# Fitting a helical minibinder to a glutathione S-transferase N-terminal domain

How can a helical binder satisfy a surface that mixes exposed backbone, charged groups and nonpolar side chains? Polar groups that give up water need new hydrogen-bond partners, while nonpolar ones need a complementary shape. The target posing this problem is a glutathione S-transferase N-terminal domain-containing protein.

Target sequence: MSDPAITLYRLQACPFCERVVRKLDAYDLDYRSRFVEPLHSKRNVVKRVSGKRTVPAIVDENTGVTMTESANIVQYLDATYGEGS

Starting minibinder, 93 residues: SSLMSARVKRAVDAFERKAKKRFGKAYEKLVDELVRFLRKKAAKLPPSKANSKVGLIIVYIHKIKKSKGDAEKAIKEVRRMIERFFARVAEDD

Here is the predicted structure of the unmutated complex.
């Protein structure tokens, strides 16, 4: 199996992250979750890929887009994989 | 890093595909100029910041409303939004 093209950086029990998960599932997109460190200062991987230590963040290798902030991510998924994309 | 720069290039290519689909062959030269402008702006920022701004511009061009006879105006609006998105210094984390 090849690696999924979409990686979601997230925390468990994070409502903003769950919004993104629901959208990914609704579009039946193949993705991988990477759970970040609970301690904000230790989130070096997500900082390196997105420029921020916040979650959710996605990396979409289908397009090369990296996106932070759940509202922006949802709009990006709609624009890329949804109606009229 | 070079991986991050490659992602920005792919994101600009994704914008190009979206813009060409949006405006069609009749406006190909204006779209090509718009893409070159975006690429120039993206090259001046750290890749992770440039990539996020390209993503937002993809959302913007997807949502922009067509007006009869106004395709050139819409392309100018996208260019103006590129200027605005890249003029703002990325906020501190």

All structures and outcomes here are computed predictions, and none is an experimental measurement.

The binder initially lays its first and third helices against the target's E61–M67 loop and strand and the neighbouring helix carrying N72, Q75 and Y76. A script chooses the swaps, and each candidate is made from, and compared with, the current lead, the best design so far.

## M4→I

The predicted effect of M4→I is to reduce binding relative to the starting design. Methionine in the binder's first helix rests against target V49, whereas isoleucine finds no lasting partner, perhaps because it is shorter. Binder R7 gains a hydrogen bond to the target's G64 backbone, but packing against target V59 and V65 is lost. Methionine stays.

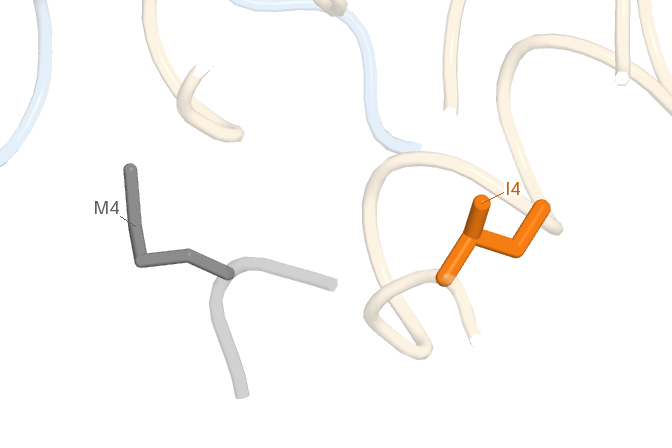
M4→I with the old binder overlaid on the new pose, the old side chain gray and the new orange; target residues, blue in other close-ups, are too distant to appear. Here and below, any dashes link polar atoms that lie close in one sampled model; only those that persist from model to model count as bonds in the text.

## V59→L

With V59→L, predicted affinity falls far below that of the current lead. Binder V59, in the third helix, lies against target Q75 and Y76. Leucine keeps Q75 but trades Y76 for N72, and binder A11 loses its contact with target V65. Both side chains are nonpolar, so shape is the likely issue: leucine branches farther from the backbone. The swap is dropped.

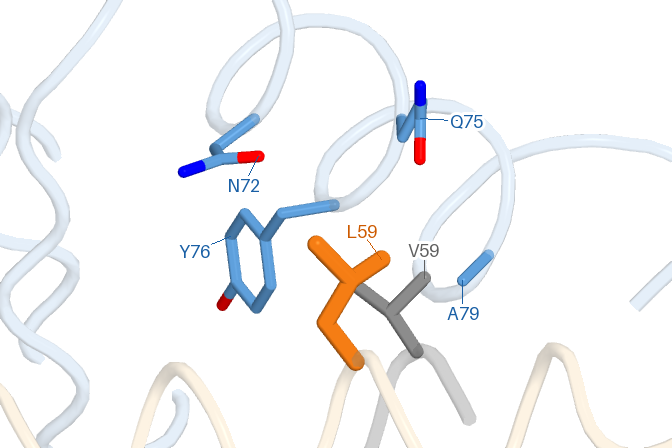
Binder V59→L beside target N72, Q75, Y76 and A79.

## S52→K

The S52→K candidate is modelled as a far worse binder than the current lead. The serine, in the third helix, only grazes target S50, T66 and M67. With lysine, no bound arrangement is reliably predicted. A long cationic chain may crowd this spot or be repelled by the target's own K52. The lead is unchanged.

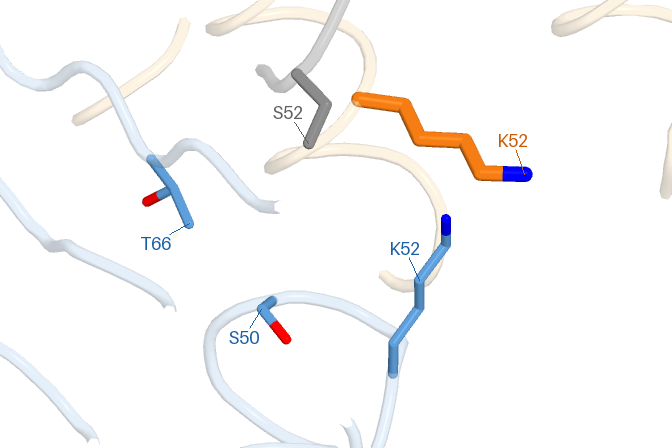
Binder S52→K overlaid on the earlier pose, with target S50, K52 and T66.

## N51→W

N51→W in the binder is predicted to weaken binding greatly. From the third helix, asparagine hydrogen-bonds to the backbone of target G64 and T66 while nestling against V65 and T66. The tryptophan candidate has no dependable placement on the target. A compact amide can both donate and accept hydrogen bonds, and a bulky indole probably cannot replace it along this strand. Asparagine is kept.

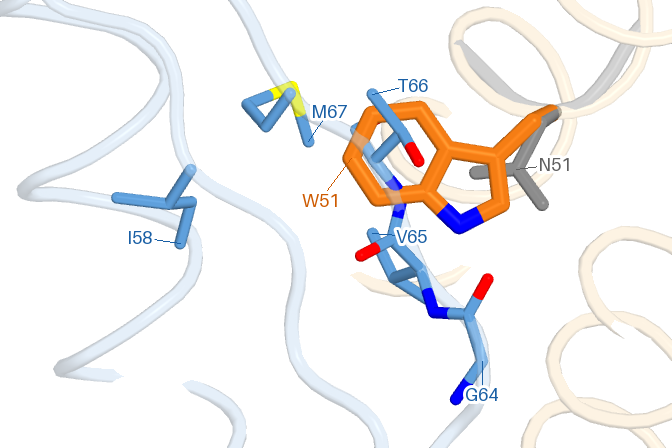
N51→W overlaid on the earlier pose, with target I58 and G64 through M67.

## D93→N

In the D93→N candidate, computed recognition of the target is about the same. The binder's terminal aspartate brushes target K47, and asparagine makes no persistent contact. Removing the side-chain charge at little cost suggests that any attraction to K47 contributes little. The swap is not carried forward.

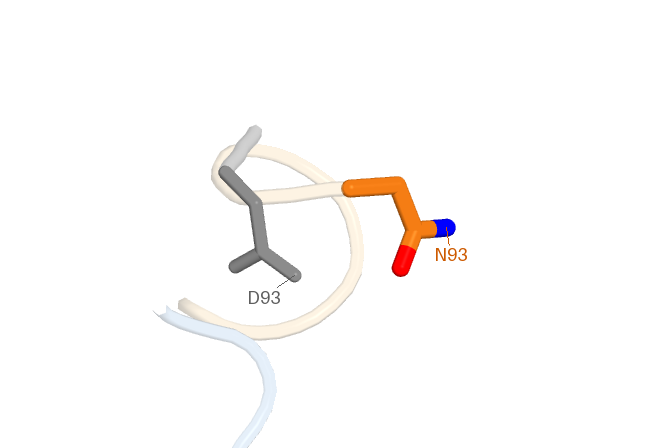
D93→N with the old binder overlaid on the new pose and no target residue near enough to draw.

## A11→L

What A11→L does to predicted binding is reduce it sharply. Binder A11 brings the first helix close enough for a hydrogen bond between its backbone and that of target T63, with its methyl group against target V65. Leucine yields no trustworthy model of the complex, plausibly because so close an approach leaves no room for it. Alanine remains.

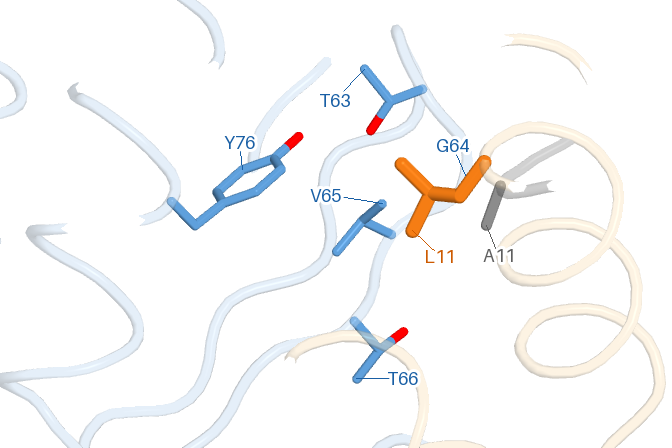
A11→L overlaid on the earlier pose, among target T63 through T66 and Y76.

## I58→V

After I58→V, expected affinity is greatly diminished against the current lead. Isoleucine in the binder's third helix scarcely reaches target V65, yet removing a single carbon leaves the bound arrangement uncertain. That faint contact does not explain the loss, although I58 might support the binder's own fold. Isoleucine is retained.

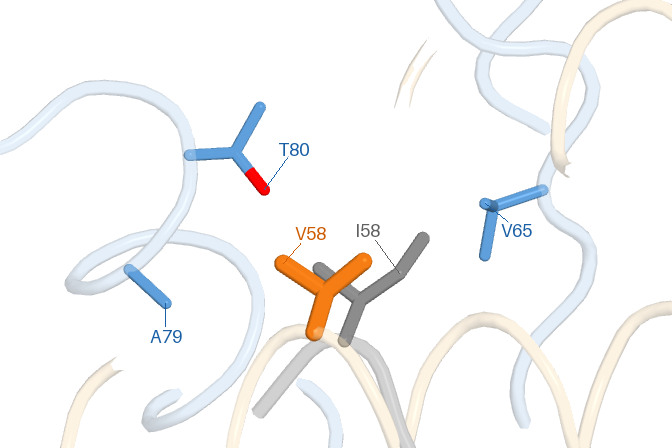
I58→V near target V65, A79 and T80.

## A14→F

The A14→F candidate is predicted to be a better binder than the current lead. Alanine in the first helix only skims target T63, while phenylalanine settles against both T63 and T80. Threonine carries a methyl group as well as a hydroxyl, and covering this partly nonpolar surface apparently outweighs the loss of binder M4's contact with target V49. This candidate becomes the current lead.

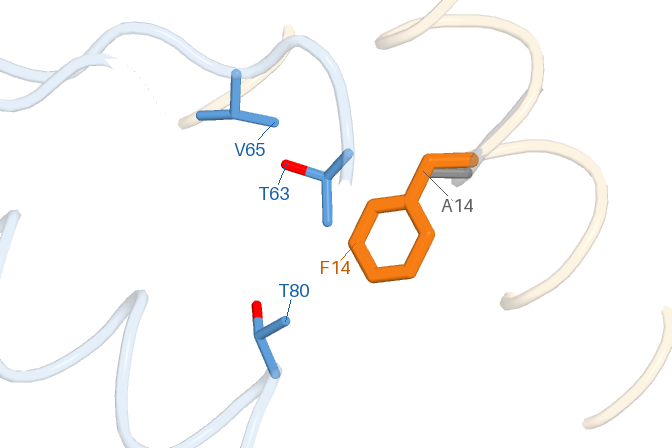
A14→F with target T63, V65 and T80.

## K21→N + G55→T

Together, K21→N + G55→T severely weaken modelled binding. In the current lead, K21 of the first helix hydrogen-bonds to the backbone of target S85, and G55 of the third lies just within reach of target V65 and M67. The candidate cannot be placed with confidence. Threonine may intrude where glycine leaves space, but the two effects are not separated. Neither swap is kept.

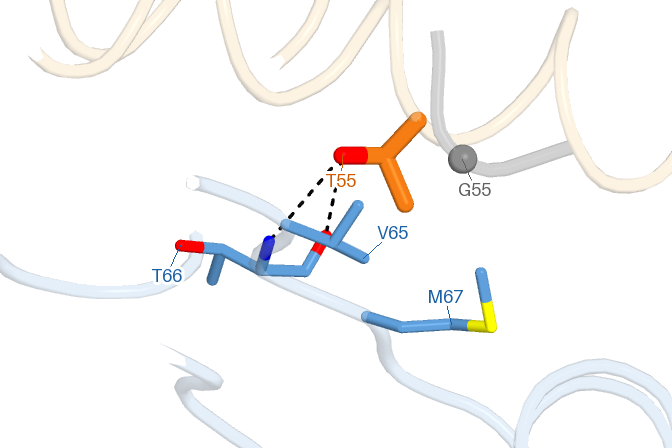
The G55→T swap beside target V65, T66 and M67.

## K21→S + L56→A

In the K21→S + L56→A candidate, predicted recognition is essentially intact. Serine gives up the hydrogen bond to target S85. In the third helix, leucine's packing against target N72 gives way to alanine's glancing contact with M67. Both original contacts seem dispensable, which casts suspicion on G55→T in the previous candidate without proving it responsible. The current lead keeps K21 and L56.

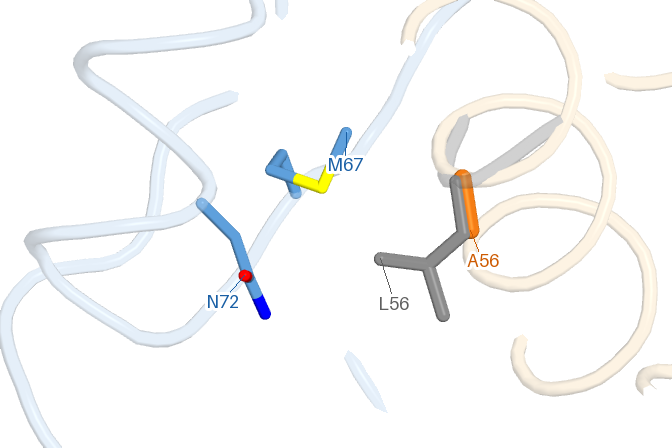
The L56→A swap beside target M67 and N72.

## D93→Y

The computed effect of D93→Y is to improve binding over the current lead. Here the terminal aspartate has no stable partner, and tyrosine makes only marginal contact with target K47. These contacts do not account for the gain. Nor does charge removal alone seem sufficient, since asparagine makes little difference at this position. Y93 joins F14 in the current lead.

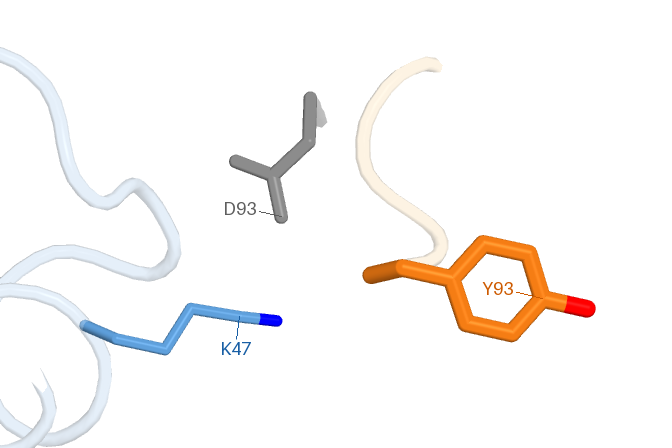
D93→Y near target K47, with the old binder overlaid on the new pose.

## S52→D

With S52→D, predicted affinity rises above that of the current lead. Where serine makes only light contact, aspartate hydrogen-bonds to both the backbone and side chain of target T68, and its own backbone bonds to that of target T66. A short carboxylate is a good acceptor for backbone NH and hydroxyl groups, which may explain why it suits a position where lysine fares badly. D52 is carried forward.

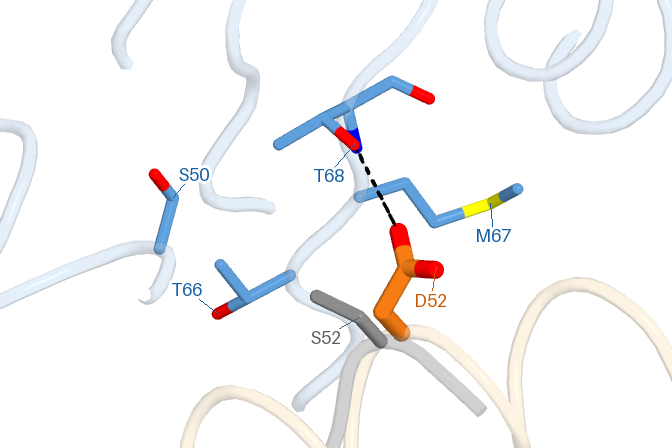
S52→D with target S50, T66, M67 and T68.

## R7→N

The R7→N candidate is expected to bind about as well as the current lead. Arginine in the first helix forms a salt bridge with target E61 and lies along target V59 and G64, whereas asparagine hardly reaches E61 or G64. The lost contacts would suggest a penalty, but binder R10, which also pairs with E61, may make them redundant. The lead retains arginine.

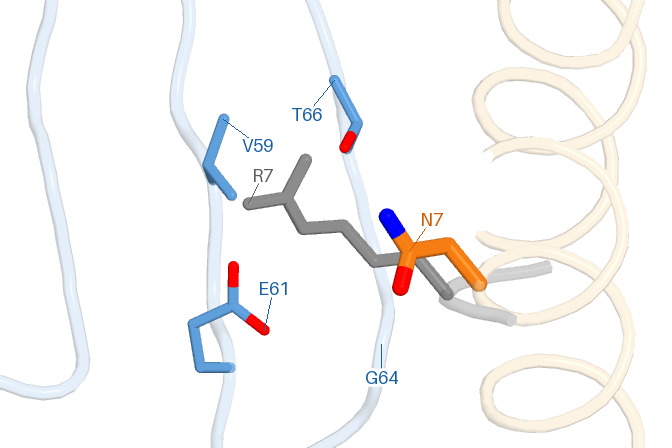
R7→N with target V59, E61, G64 and T66.

## S48→A + V59→I

S48→A + V59→I in the binder's third helix strengthens predicted binding. Alanine preserves packing against target S50 but forfeits serine's hydrogen bond to the backbone of target G51. Isoleucine reaches target N72 while holding both Q75 and Y76, which leucine does not manage. Extending valine while keeping its β-branch is a plausible benefit, though neither swap is tested alone. Both enter the current lead.

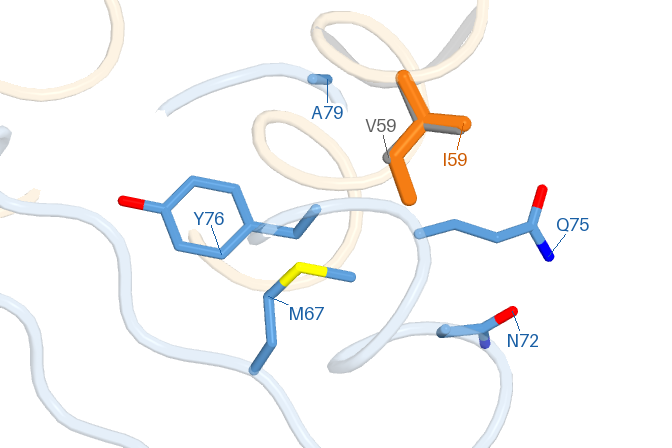
Binder V59→I among target M67, N72, Q75, Y76 and A79.

## I59→S

In the I59→S candidate, modelled recognition is poorer. Serine still touches target Q75 and Y76 and adds a hydrogen bond to Q75, but loses N72. Binder D52, I58 and K63 gain packing against target M67, Y76 and Q75, respectively, while binder M4 loses target V49 and binder R7 stops packing against target V59 and G64. The new hydrogen bond seems a poor exchange for nonpolar bulk. Isoleucine stays.

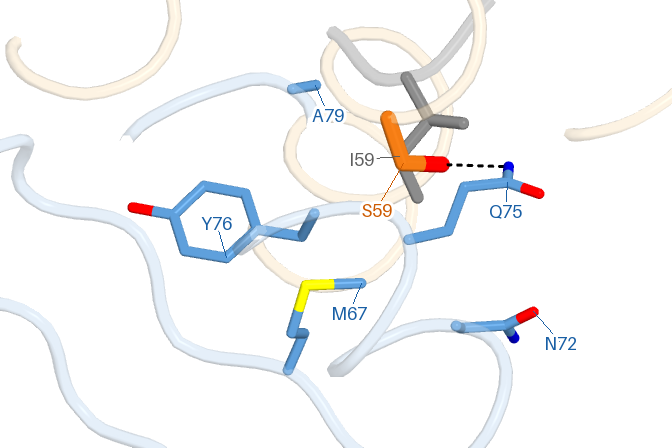
I59→S among target M67, N72, Q75, Y76 and A79.

## A11→G

What A11→G does to computed binding is reduce it greatly. Glycine keeps the backbone hydrogen bond with target T63 but has no methyl group to set against V65. Binder M4 and R10 also lose their packing against target V49 and G64, and binder N51 loses its bond to the target's T66 backbone. An unfilled space, a more flexible helix, or both may be responsible. Alanine is kept.

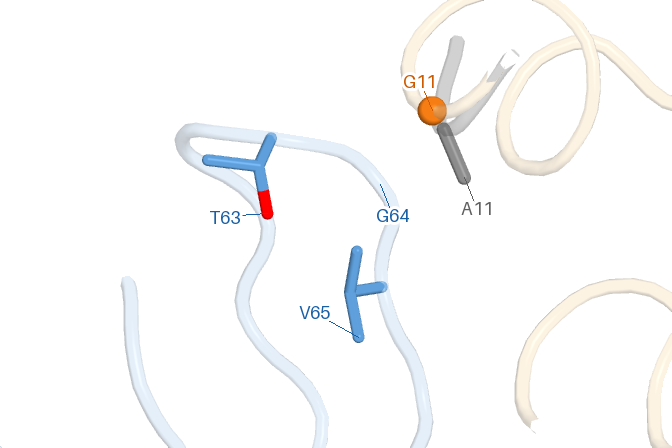
A11→G with target T63, G64 and V65.

## The resulting design

The best design overall carries A14→F + S48→A + S52→D + V59→I + D93→Y. It is predicted to bind far better than the starting design, and its interface is modelled with confidence.

Final sequence: SSLMSARVKRAVDFFERKAKKRFGKAYEKLVDELVRFLRKKAAKLPPAKANDKVGLIIIYIHKIKKSKGDAEKAIKEVRRMIERFFARVAEDY

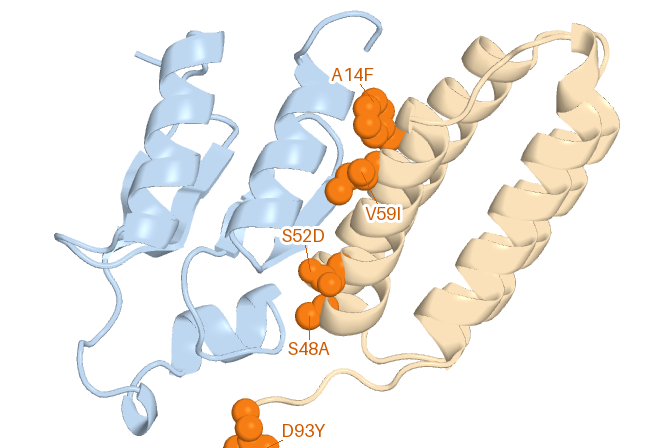
The whole final complex, with the target pale blue, the binder pale orange and the side chains that differ from the start as orange spheres.

## What this target wants from a binder

The predictions favor compact polar side chains along the target's G64–T68 segment: an amide at binder position 51 and a carboxylate at 52, both meeting exposed backbone. Nearby, position 11 favors alanine against target V65, with both leucine and glycine faring far worse.

Around this centre they favor well-fitted nonpolar groups: phenylalanine at binder position 14 against target T63 and T80, methionine at 4 toward target V49, and a β-branched hydrophobe at 59 against target Q75 and Y76. Isoleucine there does best, in company with alanine at 48. Binder I58 and Y93 are also preferred, for reasons their contacts leave unclear, while R7, K21 and L56 appear more tolerant of change.

The predictions argue against tryptophan at binder position 51, lysine at 52, valine at 58, leucine or serine at 59 and, less certainly, added bulk at 55. They favor small, closely matched side chains where the binder meets the target's strand, with larger nonpolar ones on the flanks.